# Side-chain substitutions in a nanobody designed against a DUF2007 protein

The target was a DUF2007 domain-containing protein from Prolixibacteraceae.

Target sequence: MEKDLVIVYSSDQDYQVQIAKELLDENEIESFTLNQHDSVIPTIGVIELYVNKKDQENAEKILKKLKN

Starting nanobody, numbered sequentially rather than by an antibody scheme: QVQLVESGGGLVQAGGSLRLSCAVSGRTDSPALYGWFRQAPGKEREFVAGILWSNDRTYVADSAKGRFTISRDNAKNSVYLQMDSLKPEDTALYYCAAKEMSRYGSLYSTASYSYWGQGTQVTVSS

Backbone model:
Amino acid sequence: MEKDLVIVYSSDQDYQVQIAKELLDENEIESFTLNQHDSVIPTIGVIELYVNKKDQENAEKILKKLKN
Amino acid sequence: QVQLVESGGGLVQAGGSLRLSCAVSGRTDSPALYGWFRQAPGKEREFVAGILWSNDRTYVADSAKGRFTISRDNAKNSVYLQMDSLKPEDTALYYCAAKEMSRYGSLYSTASYSYWGQGTQVTVSS
């Protein structure tokens, strides 16, 4: 049974997405990254951070702390 | 363990259409992205299109945009690549592949995909 995924964060900078993922991990929210950087020009593209739909509201609340 | 079997390749004239199928077995409840790669003679394997099974979000390479459509059928456990307006440069061995979303890696990198089919040949004549 595959879970519904929703995007809660995205950035073109790997380190920002990694910080967001670590924050979600610390709060026991499962998350997944999809890296869309070009293999030739690796700074082009975004990295998307997904969570299960059931966790969307909590994840967004937690990640709002990163924007403070 | 995820297993992928491609079908639907063949010889087609330029401007024609072809639909590739990828039968997926052994799927778990872990989120996965299913993609099509292709390898033309003398070239590296390149990303063509991908679909995230859970939400139908699709990704299409620039070379295929507007001509190729990726989809999936939950009841048949299958992923499809509809190829329209085919060109001779689309001639390649087409592979179905699966990337577990729990693994870090680029959508475009073959190393990010843990499961691969044997490939199906598409040949577009002029």

Every structure and binding outcome reported here came from computation, not from experiment.

## 1. G105L and S106V

In terms of predicted binding, G105L with S106V was a large improvement over the starting design, and became the reference. In CDR3, Gly105 had only grazed target Asn35, whereas Leu105 packed against Leu34 and formed backbone hydrogen bonds with Thr33 and Asn35. Val106 rested on Asn35, replacing the serine's hydrogen bond to the His37 backbone. Binder Arg103 also gained a salt bridge to target Asp25, although Arg27 and Pro31 in CDR1 lost their contacts. Closer pairing of CDR3 with the target strand probably explained the gain, which could not be assigned to either substitution alone.

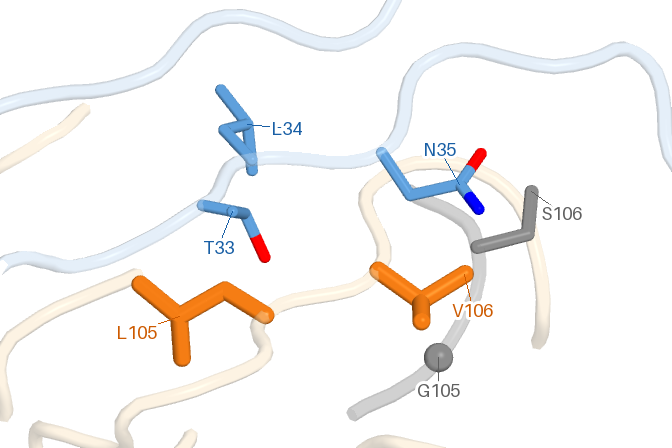
G105L and S106V beside target Thr33, Leu34 and Asn35, with the old binder laid onto the new pose, old side chains in gray, new ones in orange and target residues in blue. Here and below, any dashes link polar atoms that lie close in one sampled model; some don't hold up in repeat predictions, and the text doesn't count them.

## 2. Y108G and S112T

The variant carrying Y108G and S112T was predicted to bind less well than the reference and was dropped. In CDR3, Tyr108 had lain against target Gln36 and His37; glycine offered only a backbone hydrogen bond to His37. Neither serine nor threonine at binder position 112 made a steady contact, so the missing aromatic ring was the likelier cause.

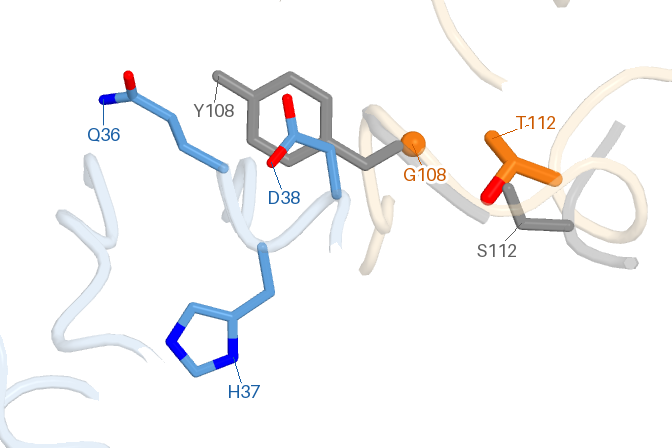
Y108G and S112T, shown with target Gln36, His37 and Asp38.

## 3. Y104I and Y108D

With respect to Y104I and Y108D, the nanobody was expected to bind much more loosely than the reference. Tyr104 had packed against Lys21 in a target helix, which isoleucine scarcely reached. Asp108 formed hydrogen bonds with target His37 and the Asp38 backbone, but brought its negative charge close to that of Asp38. Repulsion and lost packing may together have outweighed the new bonds.

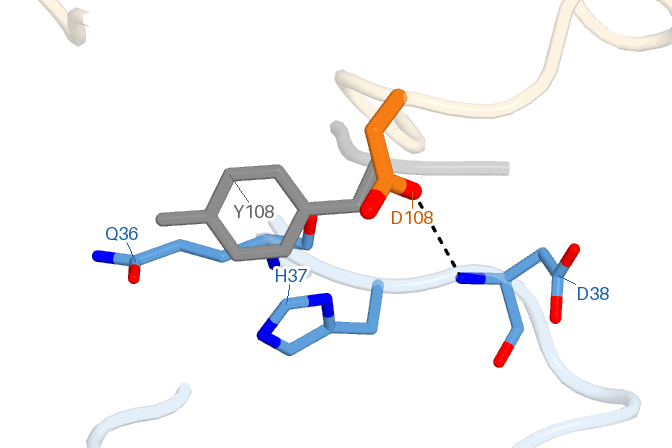
Y108D near target Gln36, His37 and Asp38.

## 4. R103L and L105M

Following R103L and L105M, predicted binding was sharply reduced, and no reliable complex was obtained. In the reference, Arg103 bridged to target Asp25, lay against Lys21 despite their shared charge, and hydrogen-bonded through its backbone to Lys21 and Thr33. Leucine could not supply the salt bridge, while the more flexible methionine may have fitted target Leu34 less well than Leu105 had. Their separate effects remained unknown.

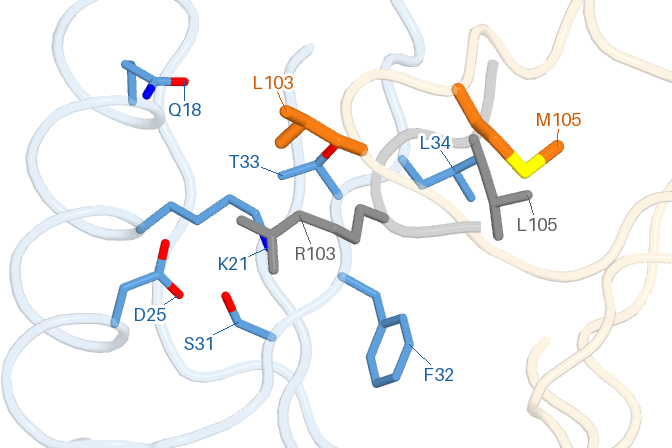
R103L and L105M, with target residues including Lys21, Asp25, Thr33 and Leu34.

## 5. R57Y and Y59W

With R57Y and Y59W in place, computed binding fell steeply. In CDR2, Arg57 had formed a salt bridge with target Glu48 and a hydrogen bond with Tyr50; tyrosine merely packed against Ile7 and Tyr50. Trp59 still covered target Leu34 and Gln36, but exchanged the hydrogen bonds of Tyr59 to Glu48 and Tyr50 for one to Gln36. Glu48 thus lost both polar partners, a plausible cost for a charged group at an interface.

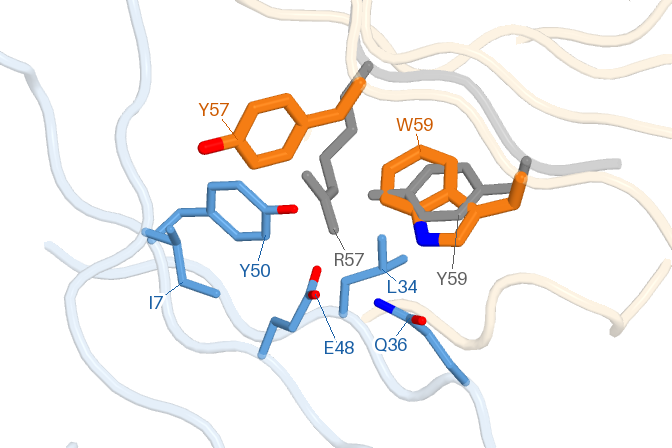
R57Y and Y59W among target Ile7, Leu34, Gln36, Glu48 and Tyr50.

## 6. R57W and Y104E

For predicted binding, R57W with Y104E was a step backward from the reference. Trp57 lay against target Ile7, giving up the arginine's interactions with Glu48 and Tyr50. Glu104 replaced the tyrosine's packing on target Lys21 with a salt bridge to it. One ion pair had been traded for another, and the new one apparently did not make up for what was lost.

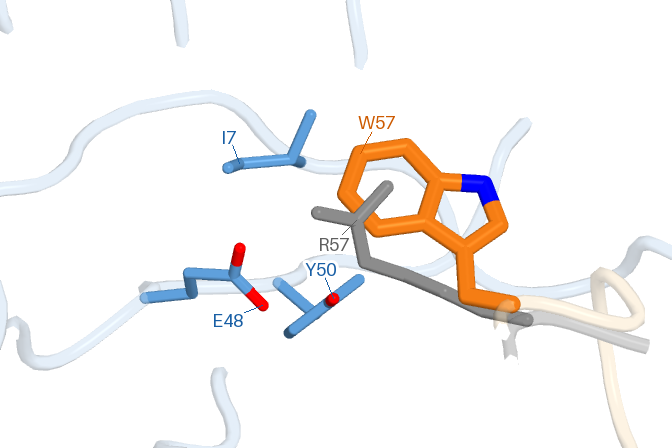
R57W beside target Ile7, Glu48 and Tyr50.

## 7. M101F and L105G

The M101F and L105G variant was predicted to bind far worse and, lacking a dependable docked structure, was discarded. In CDR3, Met101 had rested on target Phe32, where a rigid ring might have been harder to accommodate. Glycine removed the side chain that covered target Leu34. Since the starting design had docked with Gly105, that reversion alone was not an obvious explanation.

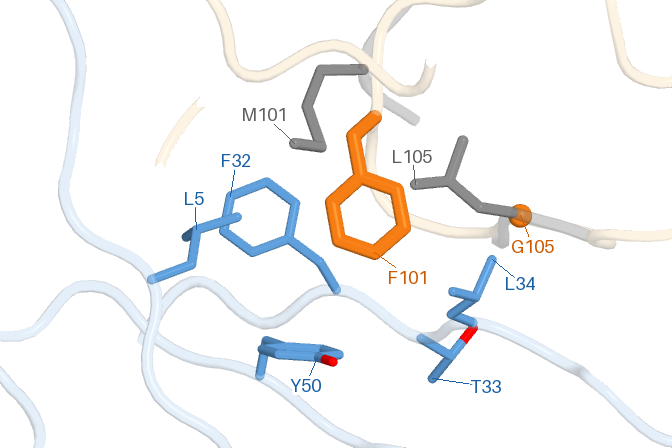
M101F and L105G, with target Leu5, Phe32, Thr33, Leu34 and Tyr50.

## 8. Y59M and V106Y

As for Y59M with V106Y, the nanobody was expected to bind more tightly, and this variant became the reference. Met59 kept the packing against target Leu34 but gave up the tyrosine's contacts with Gln36, Glu48 and Tyr50. Tyr106, like valine, lay against target Asn35. Elsewhere, binder Leu33, Met101 and Tyr104 gained packing on target Leu34, Leu5 and Thr33, respectively, while Arg57 lost its hydrogen bond to Tyr50. Better nonpolar fit may have outweighed the lost bonds, though neither substitution was tested alone.

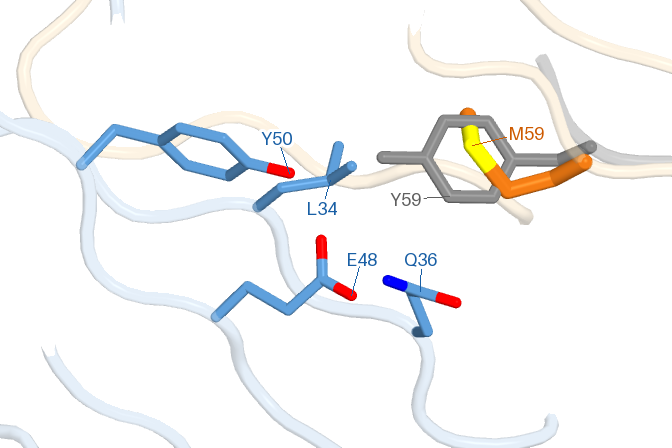
Y59M near target Leu34, Gln36, Glu48 and Tyr50.

## 9. M59W and L105D

After M59W and L105D, modelled binding was greatly reduced relative to the new reference. Trp59 retained the contact with target Leu34 and added packing and a hydrogen bond at Gln36. Asp105 preserved the backbone bonds to target Thr33 and Asn35 but no longer packed against Leu34, and binder Leu33 and Leu52 lost that contact too. A carboxylate probably suited this hydrophobic spot poorly, although tryptophan at position 59 had also accompanied a large loss in round 5.

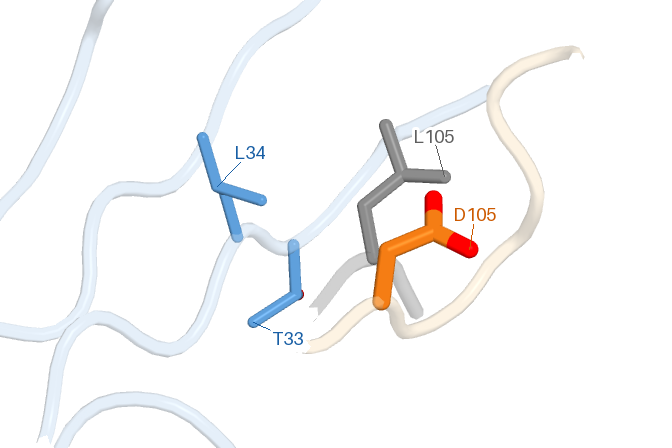
L105D beside target Thr33 and Leu34.

## 10. Y106D and Y108L

With Y106D and Y108L introduced, predicted binding fell. Asp106 hardly reached target Asn35, on which the tyrosine had rested, and binder Tyr104 lost its contact with Thr33. Leu108 touched the same target residues as Tyr108, namely Gln36, His37 and Asp38. The contacts therefore pointed more toward position 106, without clearing the leucine.

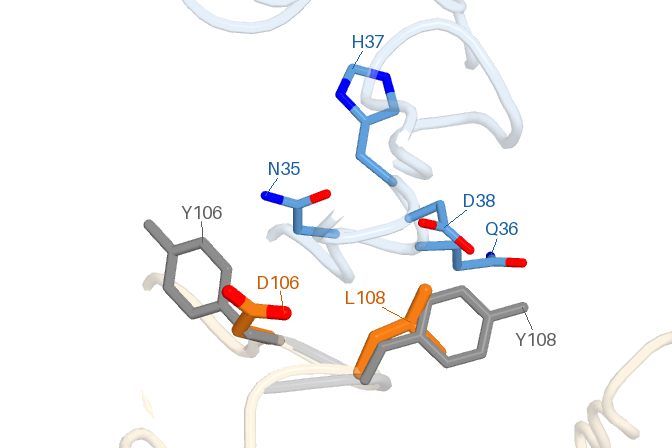
Y106D and Y108L along target Asn35, Gln36, His37 and Asp38.

## 11. L52D and R103G

In predicted binding, L52D with R103G was a long step backward, and the complex could not be modelled with confidence. Leu52 in CDR2 had packed against target Leu34 and Tyr50, a surface ill suited to a charged aspartate. Gly103 removed the side chain that paired with target Asp25 and probably loosened CDR3. Either change could have been responsible.

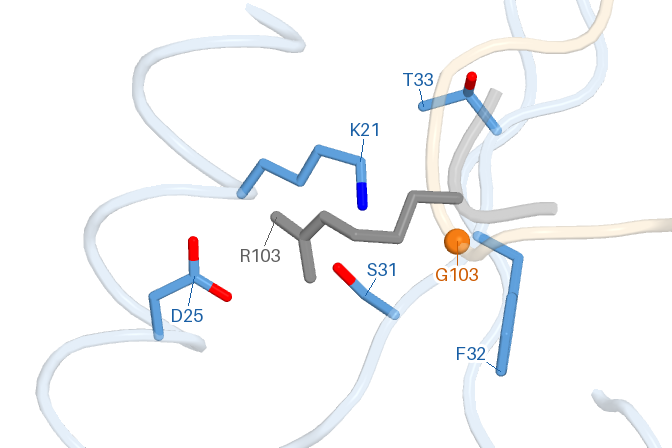
R103G, with the variant laid onto the earlier design's pose near target Lys21, Asp25, Ser31, Phe32 and Thr33.

## 12. S102R and Y106S

The variant with S102R and Y106S was computed to bind far worse, gave no trustworthy binding mode and was set aside. Ser102 had only brushed target Phe32, and Ser106 lacked the ring that had covered Asn35. The contacts did not explain so large a loss, particularly as the starting design had also carried Ser106.

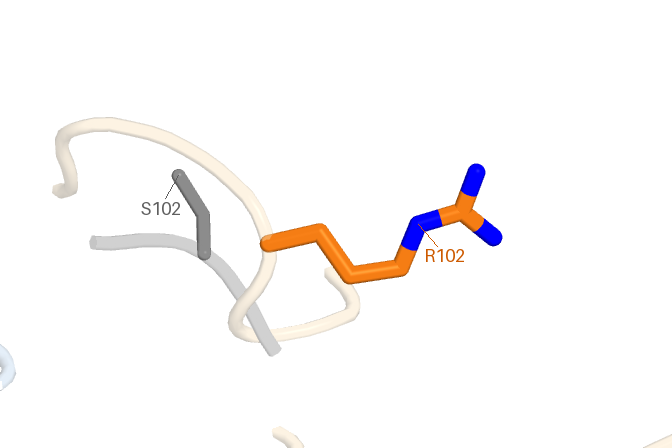
S102R, with the variant laid onto the earlier design's pose and no target residue close enough to be drawn.

## 13. Y106R and Y108L

Regarding Y106R with Y108L, the nanobody was predicted to bind much more loosely. Arg106 made only glancing contact with target Asn35, and Leu108 lost Gln36 and scarcely met His37 and Asp38. This variant differed from that of round 10 only at position 106, so arginine appeared more damaging there than aspartate, perhaps because it displaced the neighbouring stretch of CDR3.

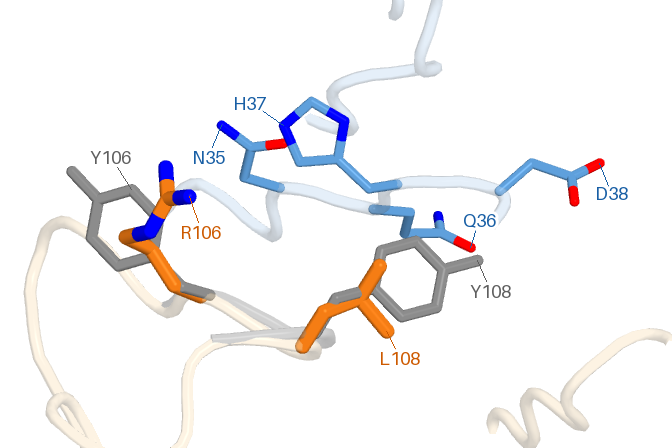
Y106R and Y108L along target Asn35, Gln36, His37 and Asp38.

## 14. R57T and L105Y

Following R57T and L105Y, expected binding was strongly reduced, with no credible placement on the target. Threonine was too short and lacked the charge to replace the salt bridge from Arg57 to target Glu48. Tyrosine put a bulkier, partly polar side chain where Leu105 had fitted against target Leu34, possibly disturbing the adjacent backbone pairing.

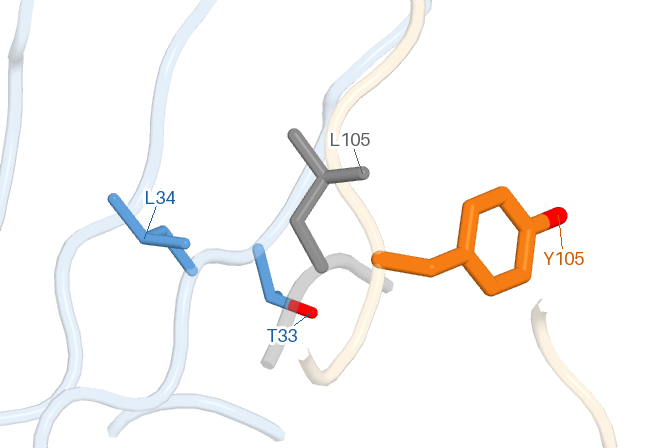
L105Y beside target Thr33 and Leu34.

## 15. N55W and L107F

With N55W and L107F in place, predicted binding dropped sharply, and the docking was unreliable. Asn55 in CDR2 had hydrogen-bonded to the backbone of target Leu5. Leu107 in CDR3 had paired with the backbone of target Asn35 and packed against Gln36. Both replacements added aromatic bulk beside a backbone hydrogen bond, so crowding was a possible cause at either site.

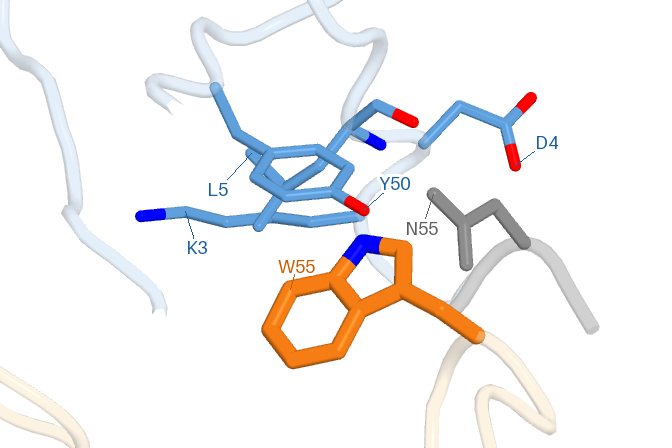
N55W near target Lys3, Asp4, Leu5 and Tyr50.

## 16. L52F and L107G

Judged by predicted binding, L52F with L107G was a major step back from the reference. Phe52 retained the leucine's contacts with target Leu34 and Tyr50, but binder Leu33 and Met59 lost their hold on Leu34. Gly107 neither packed against target Gln36 nor kept the backbone bond to Asn35. Glycine's flexibility may have frayed the strand pairing, while the larger Phe52 may have displaced its neighbours.

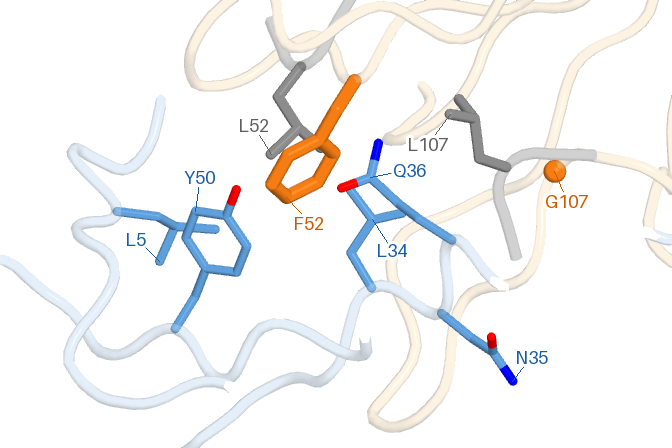
L52F and L107G, with target Leu5, Leu34, Asn35, Gln36 and Tyr50.

## 17. R57S and L105F

The R57S and L105F variant was predicted to bind worse and was not retained. Ser57 lost the salt bridge to target Glu48 and only skimmed Tyr50. Phe105 kept both backbone bonds and the packing on target Leu34, and also lay against Thr33, though binder Leu33 and Met101 lost their contacts with target Leu34 and Leu5. The ring thus seemed to fit, leaving the missing salt bridge as a likely contributor.

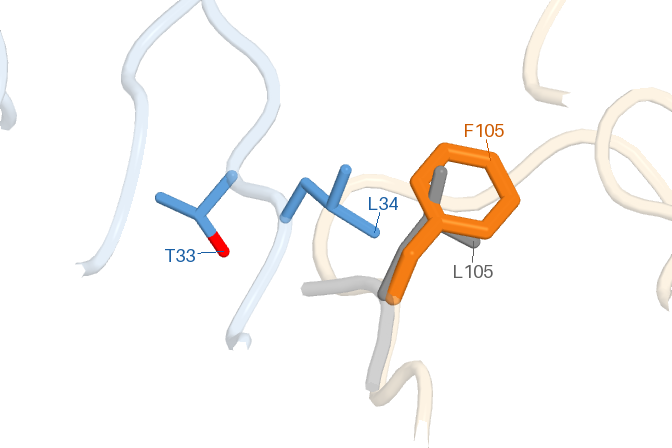
L105F beside target Thr33 and Leu34.

## 18. L33Q and Y108Q

In the case of L33Q with Y108Q, the nanobody was expected to bind far more loosely. Leu33 in CDR1 had packed against target Leu34, whereas glutamine found no steady partner. Gln108 exchanged the tyrosine's packing along target Gln36 to Asp38 for hydrogen bonds to the Asn35 and His37 backbones. Binder Leu107 lost its own bond to Asn35, and Met59 shifted from Leu34 to Gln36. The new polar contacts apparently compensated poorly for these losses.

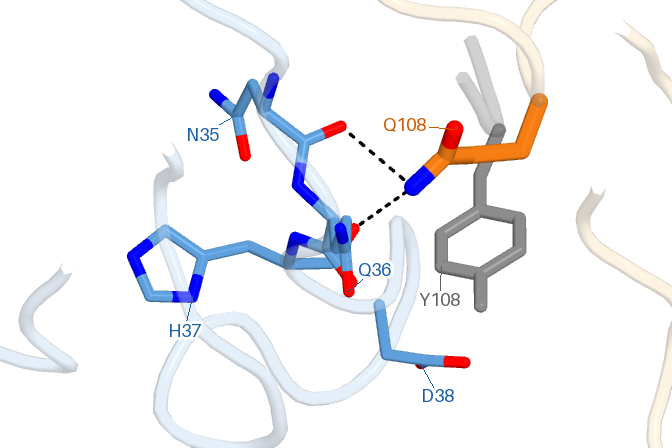
Y108Q along target Asn35, Gln36, His37 and Asp38.

## The final design and the preferences of the target

The best design was the variant from round 8, which carried Y59M, G105L and S106Y relative to the start. It was predicted to bind far better than the starting nanobody, and its interface was modelled with confidence.

Final sequence: QVQLVESGGGLVQAGGSLRLSCAVSGRTDSPALYGWFRQAPGKEREFVAGILWSNDRTMVADSAKGRFTISRDNAKNSVYLQMDSLKPEDTALYYCAAKEMSRYLYLYSTASYSYWGQGTQVTVSS

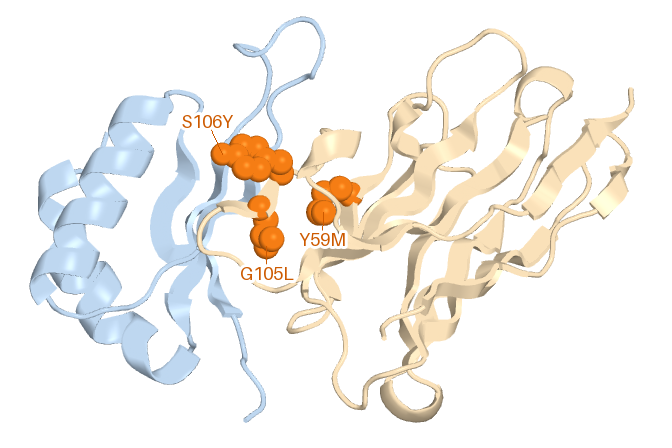
The whole final complex, with the target in pale blue, the binder in pale orange and the side chains that differ from the start as orange spheres.

Because substitutions were made in pairs, the preferences at individual positions remained inferences. The predictions favored a CDR3 that paired with the backbone of target Thr33 and Asn35 through binder positions 103, 105 and 107. They also favored a hydrophobic cluster around target Leu34, supplied by Leu33, Leu52, Met59 and Leu105, with Met101 covering target Leu5 and Phe32. Around this core, the preferred binder had arginines at 57 and 103 to meet target Glu48 and Asp25, and Asn55 to reach the Leu5 backbone. Tyrosines at 104, 106 and 108 covered target Lys21 and Thr33, Asn35, and Gln36 to Asp38, respectively, while Leu107 packed against Gln36.

The predictions argued against replacing either arginine, placing charged or polar side chains against target Leu34, or bringing a negative charge near Asp38. Variants with glycine at 103, 105, 107 or 108, a charge at 106, or a larger aromatic side chain at 52, 55, 59, 101, 105 or 107 were also disfavored. Overall, the models favored snug nonpolar packing and intact backbone pairing over additional hydrogen bonds gained at their expense.